Side-chain preferences of a nanobody against a helix-turn-helix protein

The nanobody covers a largely helical surface on its target, a helix-turn-helix protein from Lactobacillales. Two stretches of the target chain form this surface, each mixing charged side chains with hydrophobic ones. Nothing here has been tested at the bench, and both the structures and the effects on binding are a model's predictions.

Target sequence: MYSRLKGLRVMLGKKQDDFAELLGITKQAYSAKERGKTSFKDTEKIILADYIISYFPQETITTLFFEEVKTK

Starting binder sequence: EVQLVESGGGVVQPGGSLRLSCVASRIIVSKHIMAWYRQTPGNQRDWLATILRTGLLFYADSVKGRFTVSRDNAKNTVYLQMNSLRPEDTALYYCRDFKYFYWGQGTLVTVSS

In silico complex, binder last:
């Protein structure tokens, strides 16, 4: 589960459809990736990071995709 | 309000080249992800290429090596250089911004003998 990515998307007021369009994939495919059920491609990670960092400059590809928050 | 205006379309022979322009108003093209799409009648718009805020470029396999995206920040314009054009490249070409997710009006490219 990519909790930080989801949280930042929601903070921007963007739906999963919006991020799916950005990546050129279906909403269903995006939802599965955001939930961690399937993998993001490296190119998709780069695109999402570029988008998010323009609004949240403290974020990196590492914070978005490689630093999972374990919540209970 | 944001407007994206494509231009540079026309009729060209196979193997020819065209450069399309997308002039933006009320967004700064260098600060947002921009992309090119095309559409044939009765079909969905197909993604062609994306330019990131950082300038990194991504292309669909069907156009890689033939099409090049660039931008001119002083003119607030994104370009699509199309080389080695084929009849199957005939389509209405659109640019899109990913700040507000707008579409341009489109510019027609016809590749025919």
């Amino acid at each position: 589960m990519y909790s930080r990515l989801k949280g930042l998307r929601v903070m921007l007021g963007k739906k999963q459809d919006d991020f799916a369009e950005l990546l050129g994939i279906t909403k269903q495919a995006y939802s599965a990736k955001e939930r961690g059920k399937t993998s993001f491609k490296d190119t998709e990670k780069i695109i999402l990071a570029d988008y998010i960092i323009s609004y949240f400059p403290q974020e990196t590809i590492t914070t978005l995709f490689f630093e999972e928050v374990k919540t209970k | 309000e944001v407007q994206l205006v494509e231009s540079g379309g026309g009729v060209v022979q196979p193997g020819g080249s065209l450069r399309l322009s997308c002039v933006a108003s009320r967004i700064i093209v260098s600060k947002h992800i921009m992309a090119w799409y095309r559409q044939t009648p009765g079909n969905q718009r197909d993604w062609l290429a994306t330019i990131l805020r950082t300038g990194l470029l991504f292309y669909a396999d069907s156009v890689k090596g033939r099409f090049t995206v660039s931008r001119d920040n002083a003119k607030n314009t994104v370009y699509l250089q199309m080389n080695s054009l084929r009849p199957e490249d005939t389509a209405l070409y659109y640019c899109r911004d990913f700040k507000y997710f707008y579409w341009g009006q489109g510019t027609l490219v016809t590749v025919s003998s």

Numbering runs sequentially along each chain and follows no antibody scheme. Every swap is in the binder, and each mutant is built from and compared with the parent, the best design so far.

The first mutant is Arg96→Tyr + Phe98→Ile, in CDR3, where Arg96 forms a salt bridge with target Glu21 and Phe98 rests against target Glu21 and Leu22. Once these swaps are made, the binder is predicted to grip far more loosely than the parent. No reliable pose emerges, and the lost charge, the lost ring at 98 or both could be responsible.

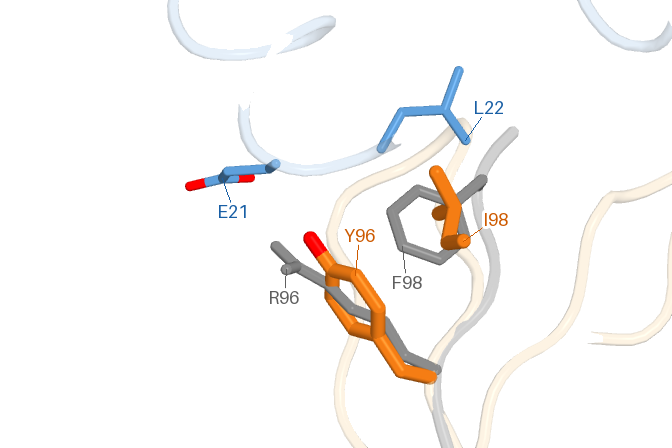
Arg96→Tyr + Phe98→Ile laid onto the parent's pose, with old side chains gray, new ones orange, and target Glu21 and Leu22 blue. Only one of the repeated predictions is pictured each time, with dashes for its possible hydrogen bonds; the text counts only contacts that most of the models share.

Arg96→Lys + Phe98→Ile alters the same contacts while keeping a positive charge. The change is predicted to hurt binding badly, and the binder's placement is again uncertain. Charge at 96 seems insufficient, at least with isoleucine at 98.

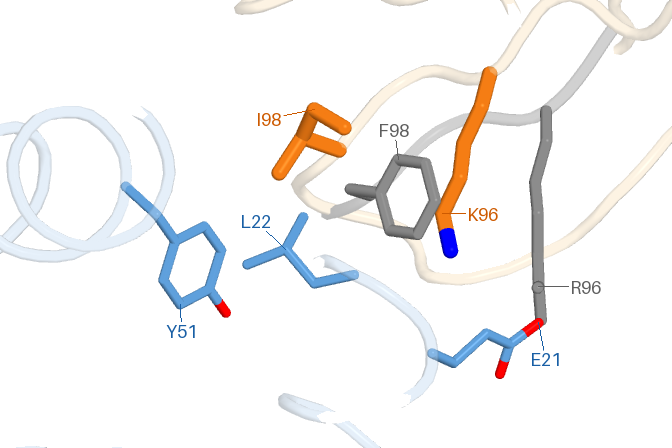
Arg96→Lys + Phe98→Ile beside target Glu21, Leu22 and Tyr51.

Phe98→Val + Phe101→Tyr shrinks the side chain over target Glu21 and Leu22 and adds a hydroxyl to the ring touching target Lys14 and Asp18. Modelled binding worsens sharply. There is no dependable pose to inspect, though valine may be too small to replace the ring.

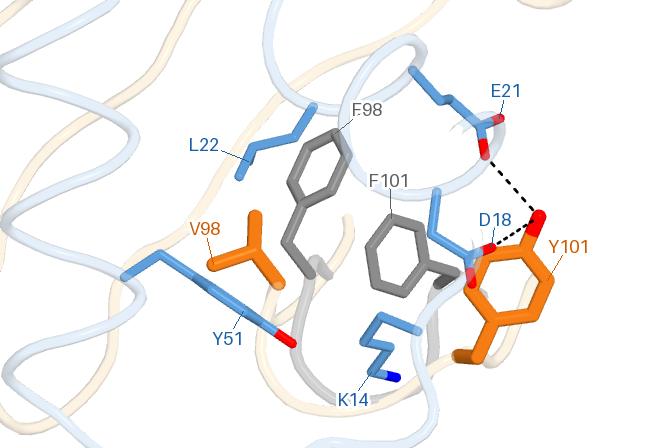
Phe98→Val + Phe101→Tyr near target Lys14, Asp18, Glu21 and Leu22.

Phe58→Val + Phe101→Trp trims a CDR2 residue lying on target Thr43 and Ile47 and enlarges the ring beside target Lys14 and Asp18. Set against the parent, this mutant is a stronger predicted binder, and it becomes the new parent. Both positions keep their partners, Trp101 also packs against and hydrogen-bonds to target Tyr51, and binder Trp47 now meets target Gly24. The indole's broader face and NH donor plausibly help, although this pair alone cannot apportion the credit.

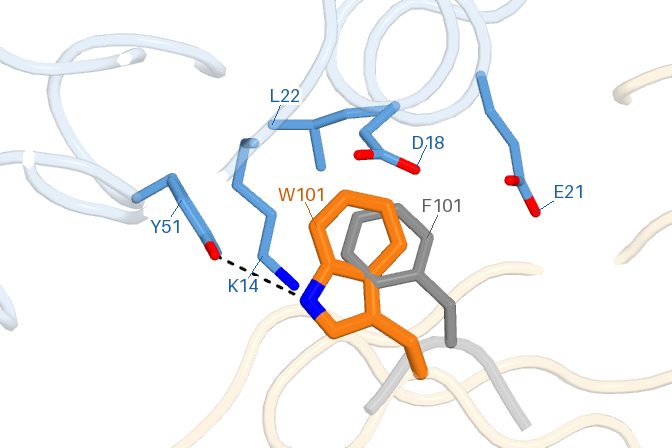
Phe101→Trp among target Lys14, Asp18 and Tyr51.

Leu56→Ser replaces a CDR2 side chain that touches target Ile46. In its presence, predicted binding appears enhanced, and the swap is carried forward. Ser56 makes no lasting contact with the target, so the contacts do not explain the gain.

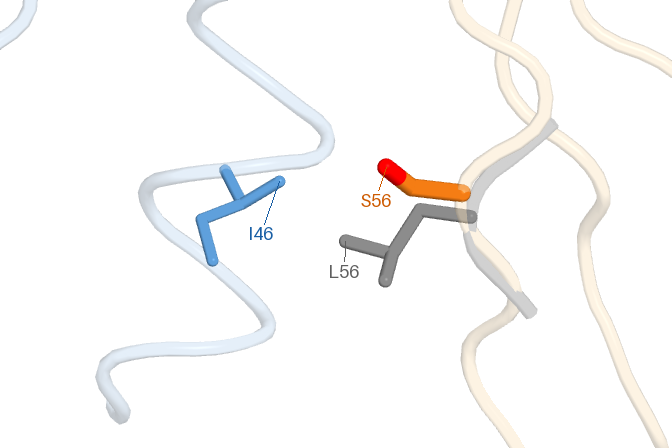
Leu56→Ser beside target Ile46.

Arg96→Glu reverses the charge that pairs with target Glu21. What it does in the model is greatly reduce binding. No trustworthy pose remains, probably because an attraction has given way to repulsion between two carboxylates.

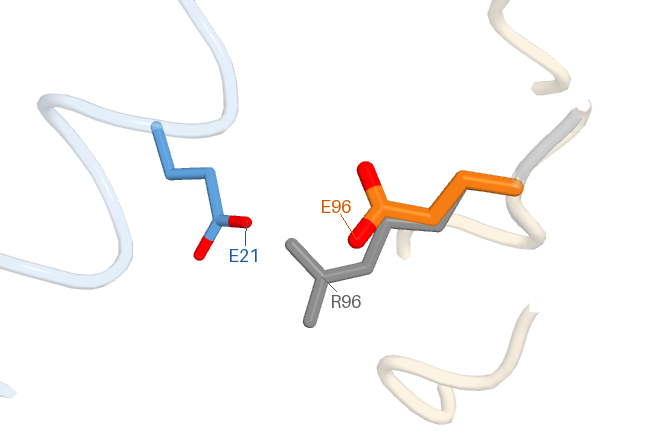
Arg96→Glu laid onto the parent's pose near target Glu21.

His32→Tyr + Val58→Phe changes a CDR1 residue with no stable target contact and restores the ring over target Thr43 and Ile47. With both made, the binder is expected to hold the target much more loosely. Tyr32 stays unengaged, Phe58 adds target Ile46, and binder Trp103 reaches target Glu21, but binder Arg53 loses its backbone hydrogen bond to target Asp50. The added bulk may shift the binder, at a cost the new packing cannot repay.

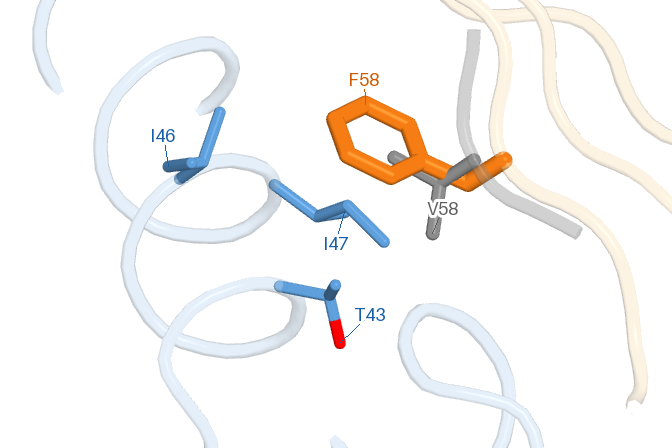
Val58→Phe against target Thr43, Ile46 and Ile47.

Ile33→Glu + Thr50→Arg introduces two charges. Binder Ile33 nestles against target Leu22, Asp50 and Tyr51, while binder Thr50 only grazes target Ile47. The change is computed to hurt binding severely. Glu33 lies close to the like-charged target Asp50. Arg50 packs against target Ile47 and hydrogen-bonds to the backbone of target Leu22, and the backbone of binder Lys99 bonds to target Tyr55. However, binder Tyr37, Trp47 and Leu52 lose their respective contacts with target Glu21, Gly24 and Ile47. Repulsion and disturbed packing probably outweigh the new bonds.

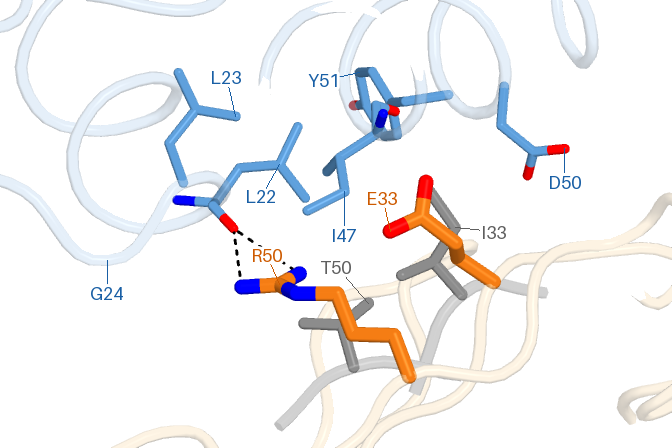
Ile33→Glu + Thr50→Arg near target Leu22, Ile47, Asp50 and Tyr51.

Leu52→Ile moves the branch point of a side chain spanning target Ile46, Ile47 and Asp50. Predicted binding holds at about the same level, and the parent is retained. Ile52 gives up target Ile46 while binder Thr50 settles against target Ile47, perhaps an even trade.

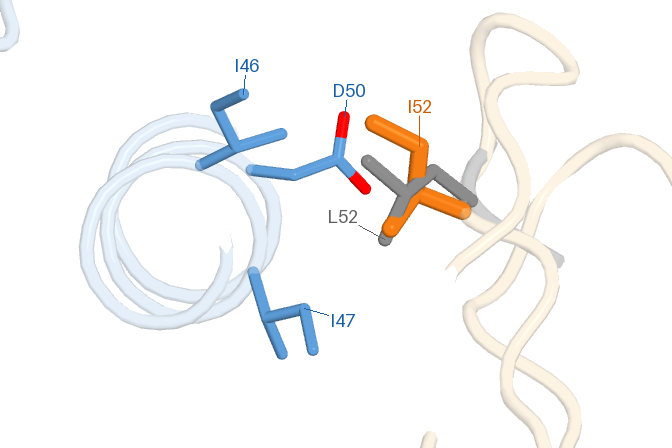
Leu52→Ile beside target Ile46, Ile47 and Asp50.

Phe98→Tyr adds a hydroxyl to a ring that, in this parent, lies on target Leu22 and Tyr51. By comparison, the mutant is a far weaker predicted binder. Tyr98 keeps both contacts and adds a hydrogen bond to target Glu21, so the contacts leave the loss unexplained. One possibility is that stripping water from the hydroxyl costs more than the bond returns.

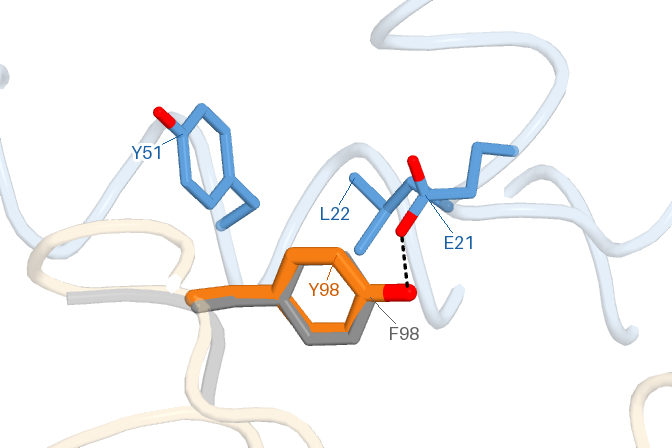
Phe98→Tyr with target Glu21, Leu22 and Tyr51.

Ile33→Ser + Thr54→Tyr shrinks the residue against target Leu22, Asp50 and Tyr51 and enlarges one that merely brushes target Asp50. With these swaps present, modelled binding appears greatly diminished. The binder finds no convincing position, which could reflect lost hydrophobic packing at 33 or crowding at 54.

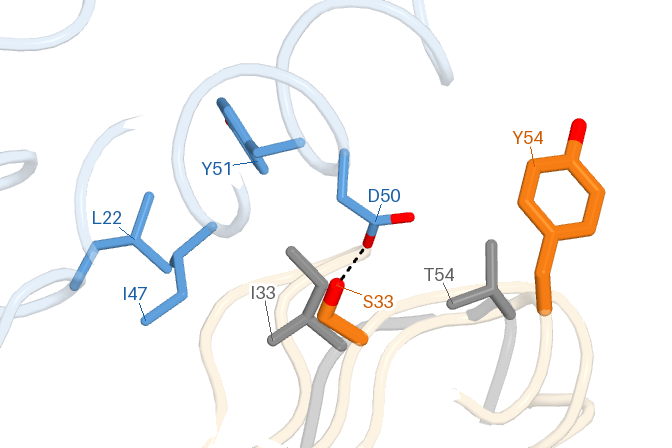
Ile33→Ser + Thr54→Tyr near target Leu22, Ile47, Asp50 and Tyr51.

Leu52→Tyr + Arg96→Tyr replaces the leucine on target Ile46, Ile47 and Asp50 and the arginine paired with target Glu21. Its predicted effect is a steep reduction in binding. The pose is unresolved, and since losing the salt bridge might suffice, little can be concluded about tyrosine at 52.

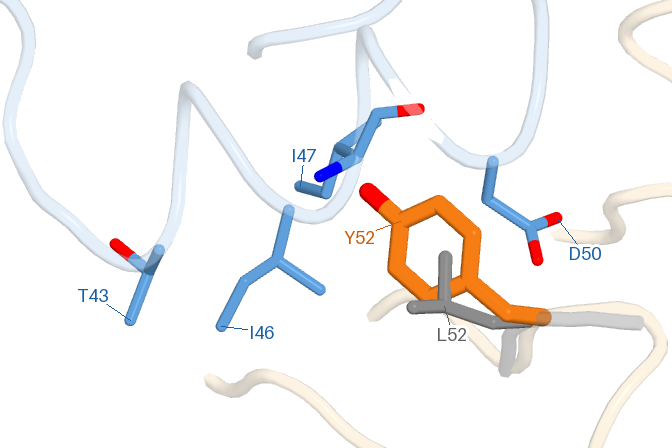
Leu52→Tyr laid onto the parent's pose near target Ile46, Ile47 and Asp50.

Thr54→Ser + Phe98→Leu trims the residue skimming target Asp50 and takes the ring away from target Leu22 and Tyr51. Once both are made, the predicted grip is far looser than the parent's. No clear pose is found. Leucine's lack of a flat aromatic face seems the likelier cause, although neither swap is tested alone.

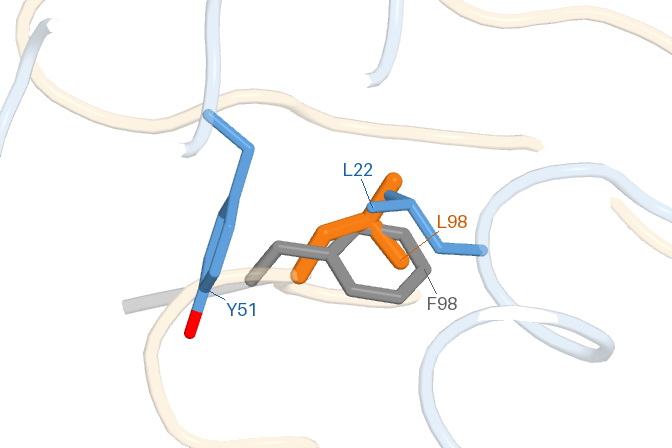
Phe98→Leu laid onto the parent's pose beside target Leu22 and Tyr51.

Ile33→Leu + Leu52→Phe reshapes two hydrophobic residues that both touch target Asp50, the first also meeting target Leu22 and Tyr51 and the second target Ile46 and Ile47. The change is expected to hurt binding greatly. The model cannot place the binder with confidence, suggesting that shape matters as well as hydrophobicity at one or both sites.

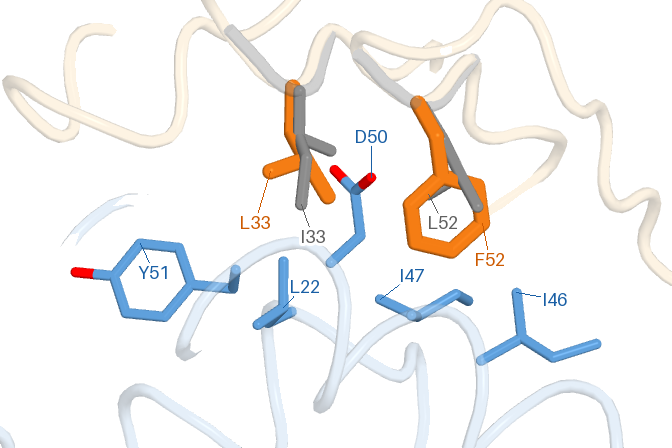
Ile33→Leu + Leu52→Phe among target Leu22, Ile46, Ile47, Asp50 and Tyr51.

Arg53→Phe replaces a CDR2 residue that leans on target Asp50 and Ser54 and holds the aspartate through a salt bridge and hydrogen bonds involving both backbones. Computed binding worsens markedly. Phe53 retains only packing against target Asp50, and binder Leu52 slips off target Ile46. A nonpolar ring apparently cannot stand in for this polar network.

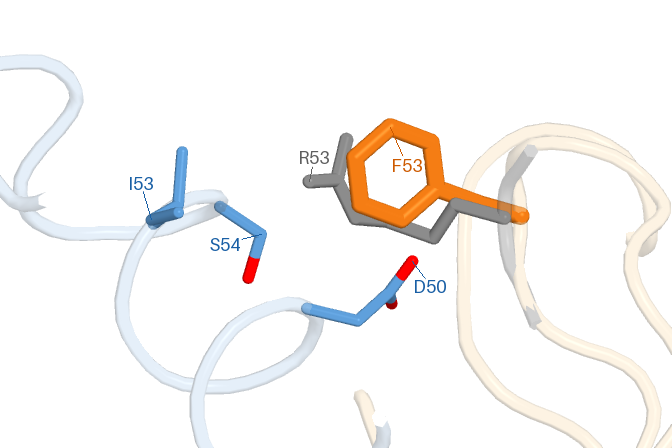
Arg53→Phe beside target Asp50, Ile53 and Ser54.

Ile33→Val + Arg96→Ile shortens the side chain on target Leu22, Asp50 and Tyr51 and removes the charge facing target Glu21. Set against the parent, this mutant is predicted to be a much weaker binder. It lacks a credible pose, like every mutant that replaces Arg96, so the valine need not be to blame.

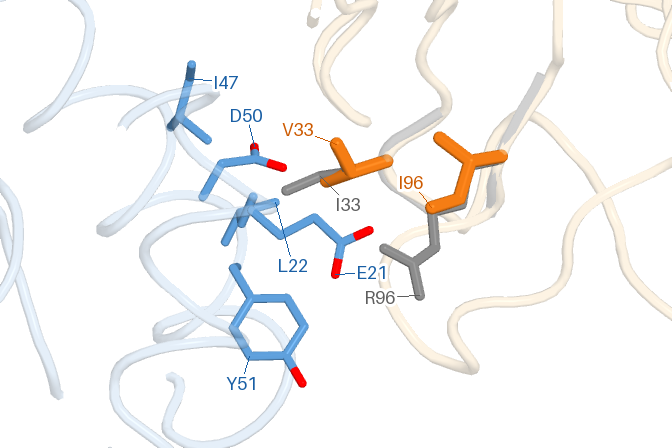
Ile33→Val + Arg96→Ile laid onto the parent's pose near target Glu21, Leu22, Asp50 and Tyr51.

Trp101→Phe restores the starting residue where tryptophan touches target Lys14, Asp18, Leu22 and Tyr51 and hydrogen-bonds to that tyrosine. In its presence, predicted binding appears much diminished. Phe101 loses the hydrogen bond and the contact with target Leu22, although binder Phe98 regains target Glu21. This lone reversal supports the inference that the indole itself contributes to the earlier paired gain.

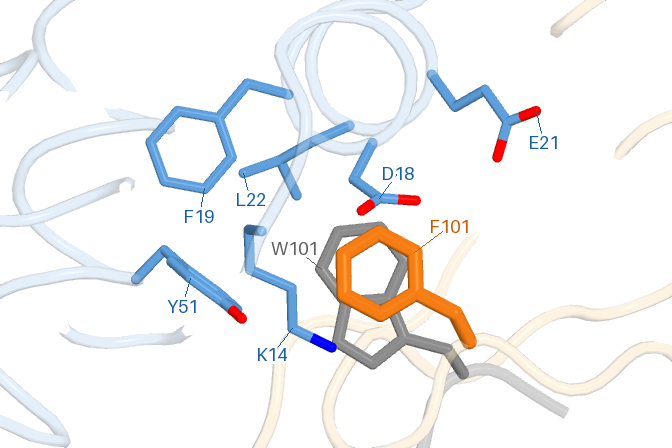
Trp101→Phe among target Lys14, Asp18, Leu22 and Tyr51.

The best design overall carries Phe58→Val + Phe101→Trp + Leu56→Ser. It is predicted to bind far better than the starting nanobody, with moderate confidence in the modelled interface.

Final binder sequence: EVQLVESGGGVVQPGGSLRLSCVASRIIVSKHIMAWYRQTPGNQRDWLATILRTGSLVYADSVKGRFTVSRDNAKNTVYLQMNSLRPEDTALYYCRDFKYWYWGQGTLVTVSS

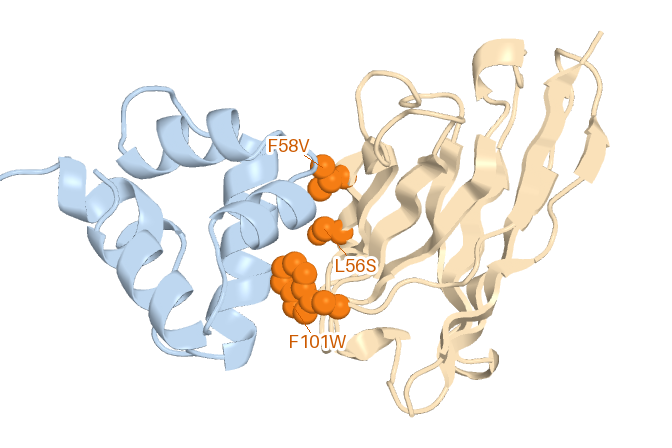
The final complex, with the target pale blue, the binder pale orange, and side chains that differ from the start as orange spheres.

The predictions favor a binder that covers the target's hydrophobic side chains and pairs the neighbouring acids with arginine: binder Arg96 with target Glu21, and binder Arg53 with target Asp50. Around target Leu22 and Tyr51, they favor isoleucine at binder position 33, a plain phenyl ring at 98, and tryptophan at 101, which offers both breadth and a hydrogen bond. The case for Ile33 rests only on paired swaps. In the binder's framework, Tyr37 bonds to the backbone of target Glu21 and Trp47 covers target Gly24.

Along target Thr43, Ile46 and Ile47, the predictions lean toward modest side chains: leucine or isoleucine at binder position 52, valine at 58, although it is never tested alone, and serine at 56, for reasons that remain unclear. They argue against replacing either arginine, placing an acid beside target Glu21 or Asp50, shrinking Trp101, or giving position 98 a hydroxyl or, less certainly, an aliphatic side chain. On this surface, an added contact or hydrogen bond does not by itself mean better predicted binding.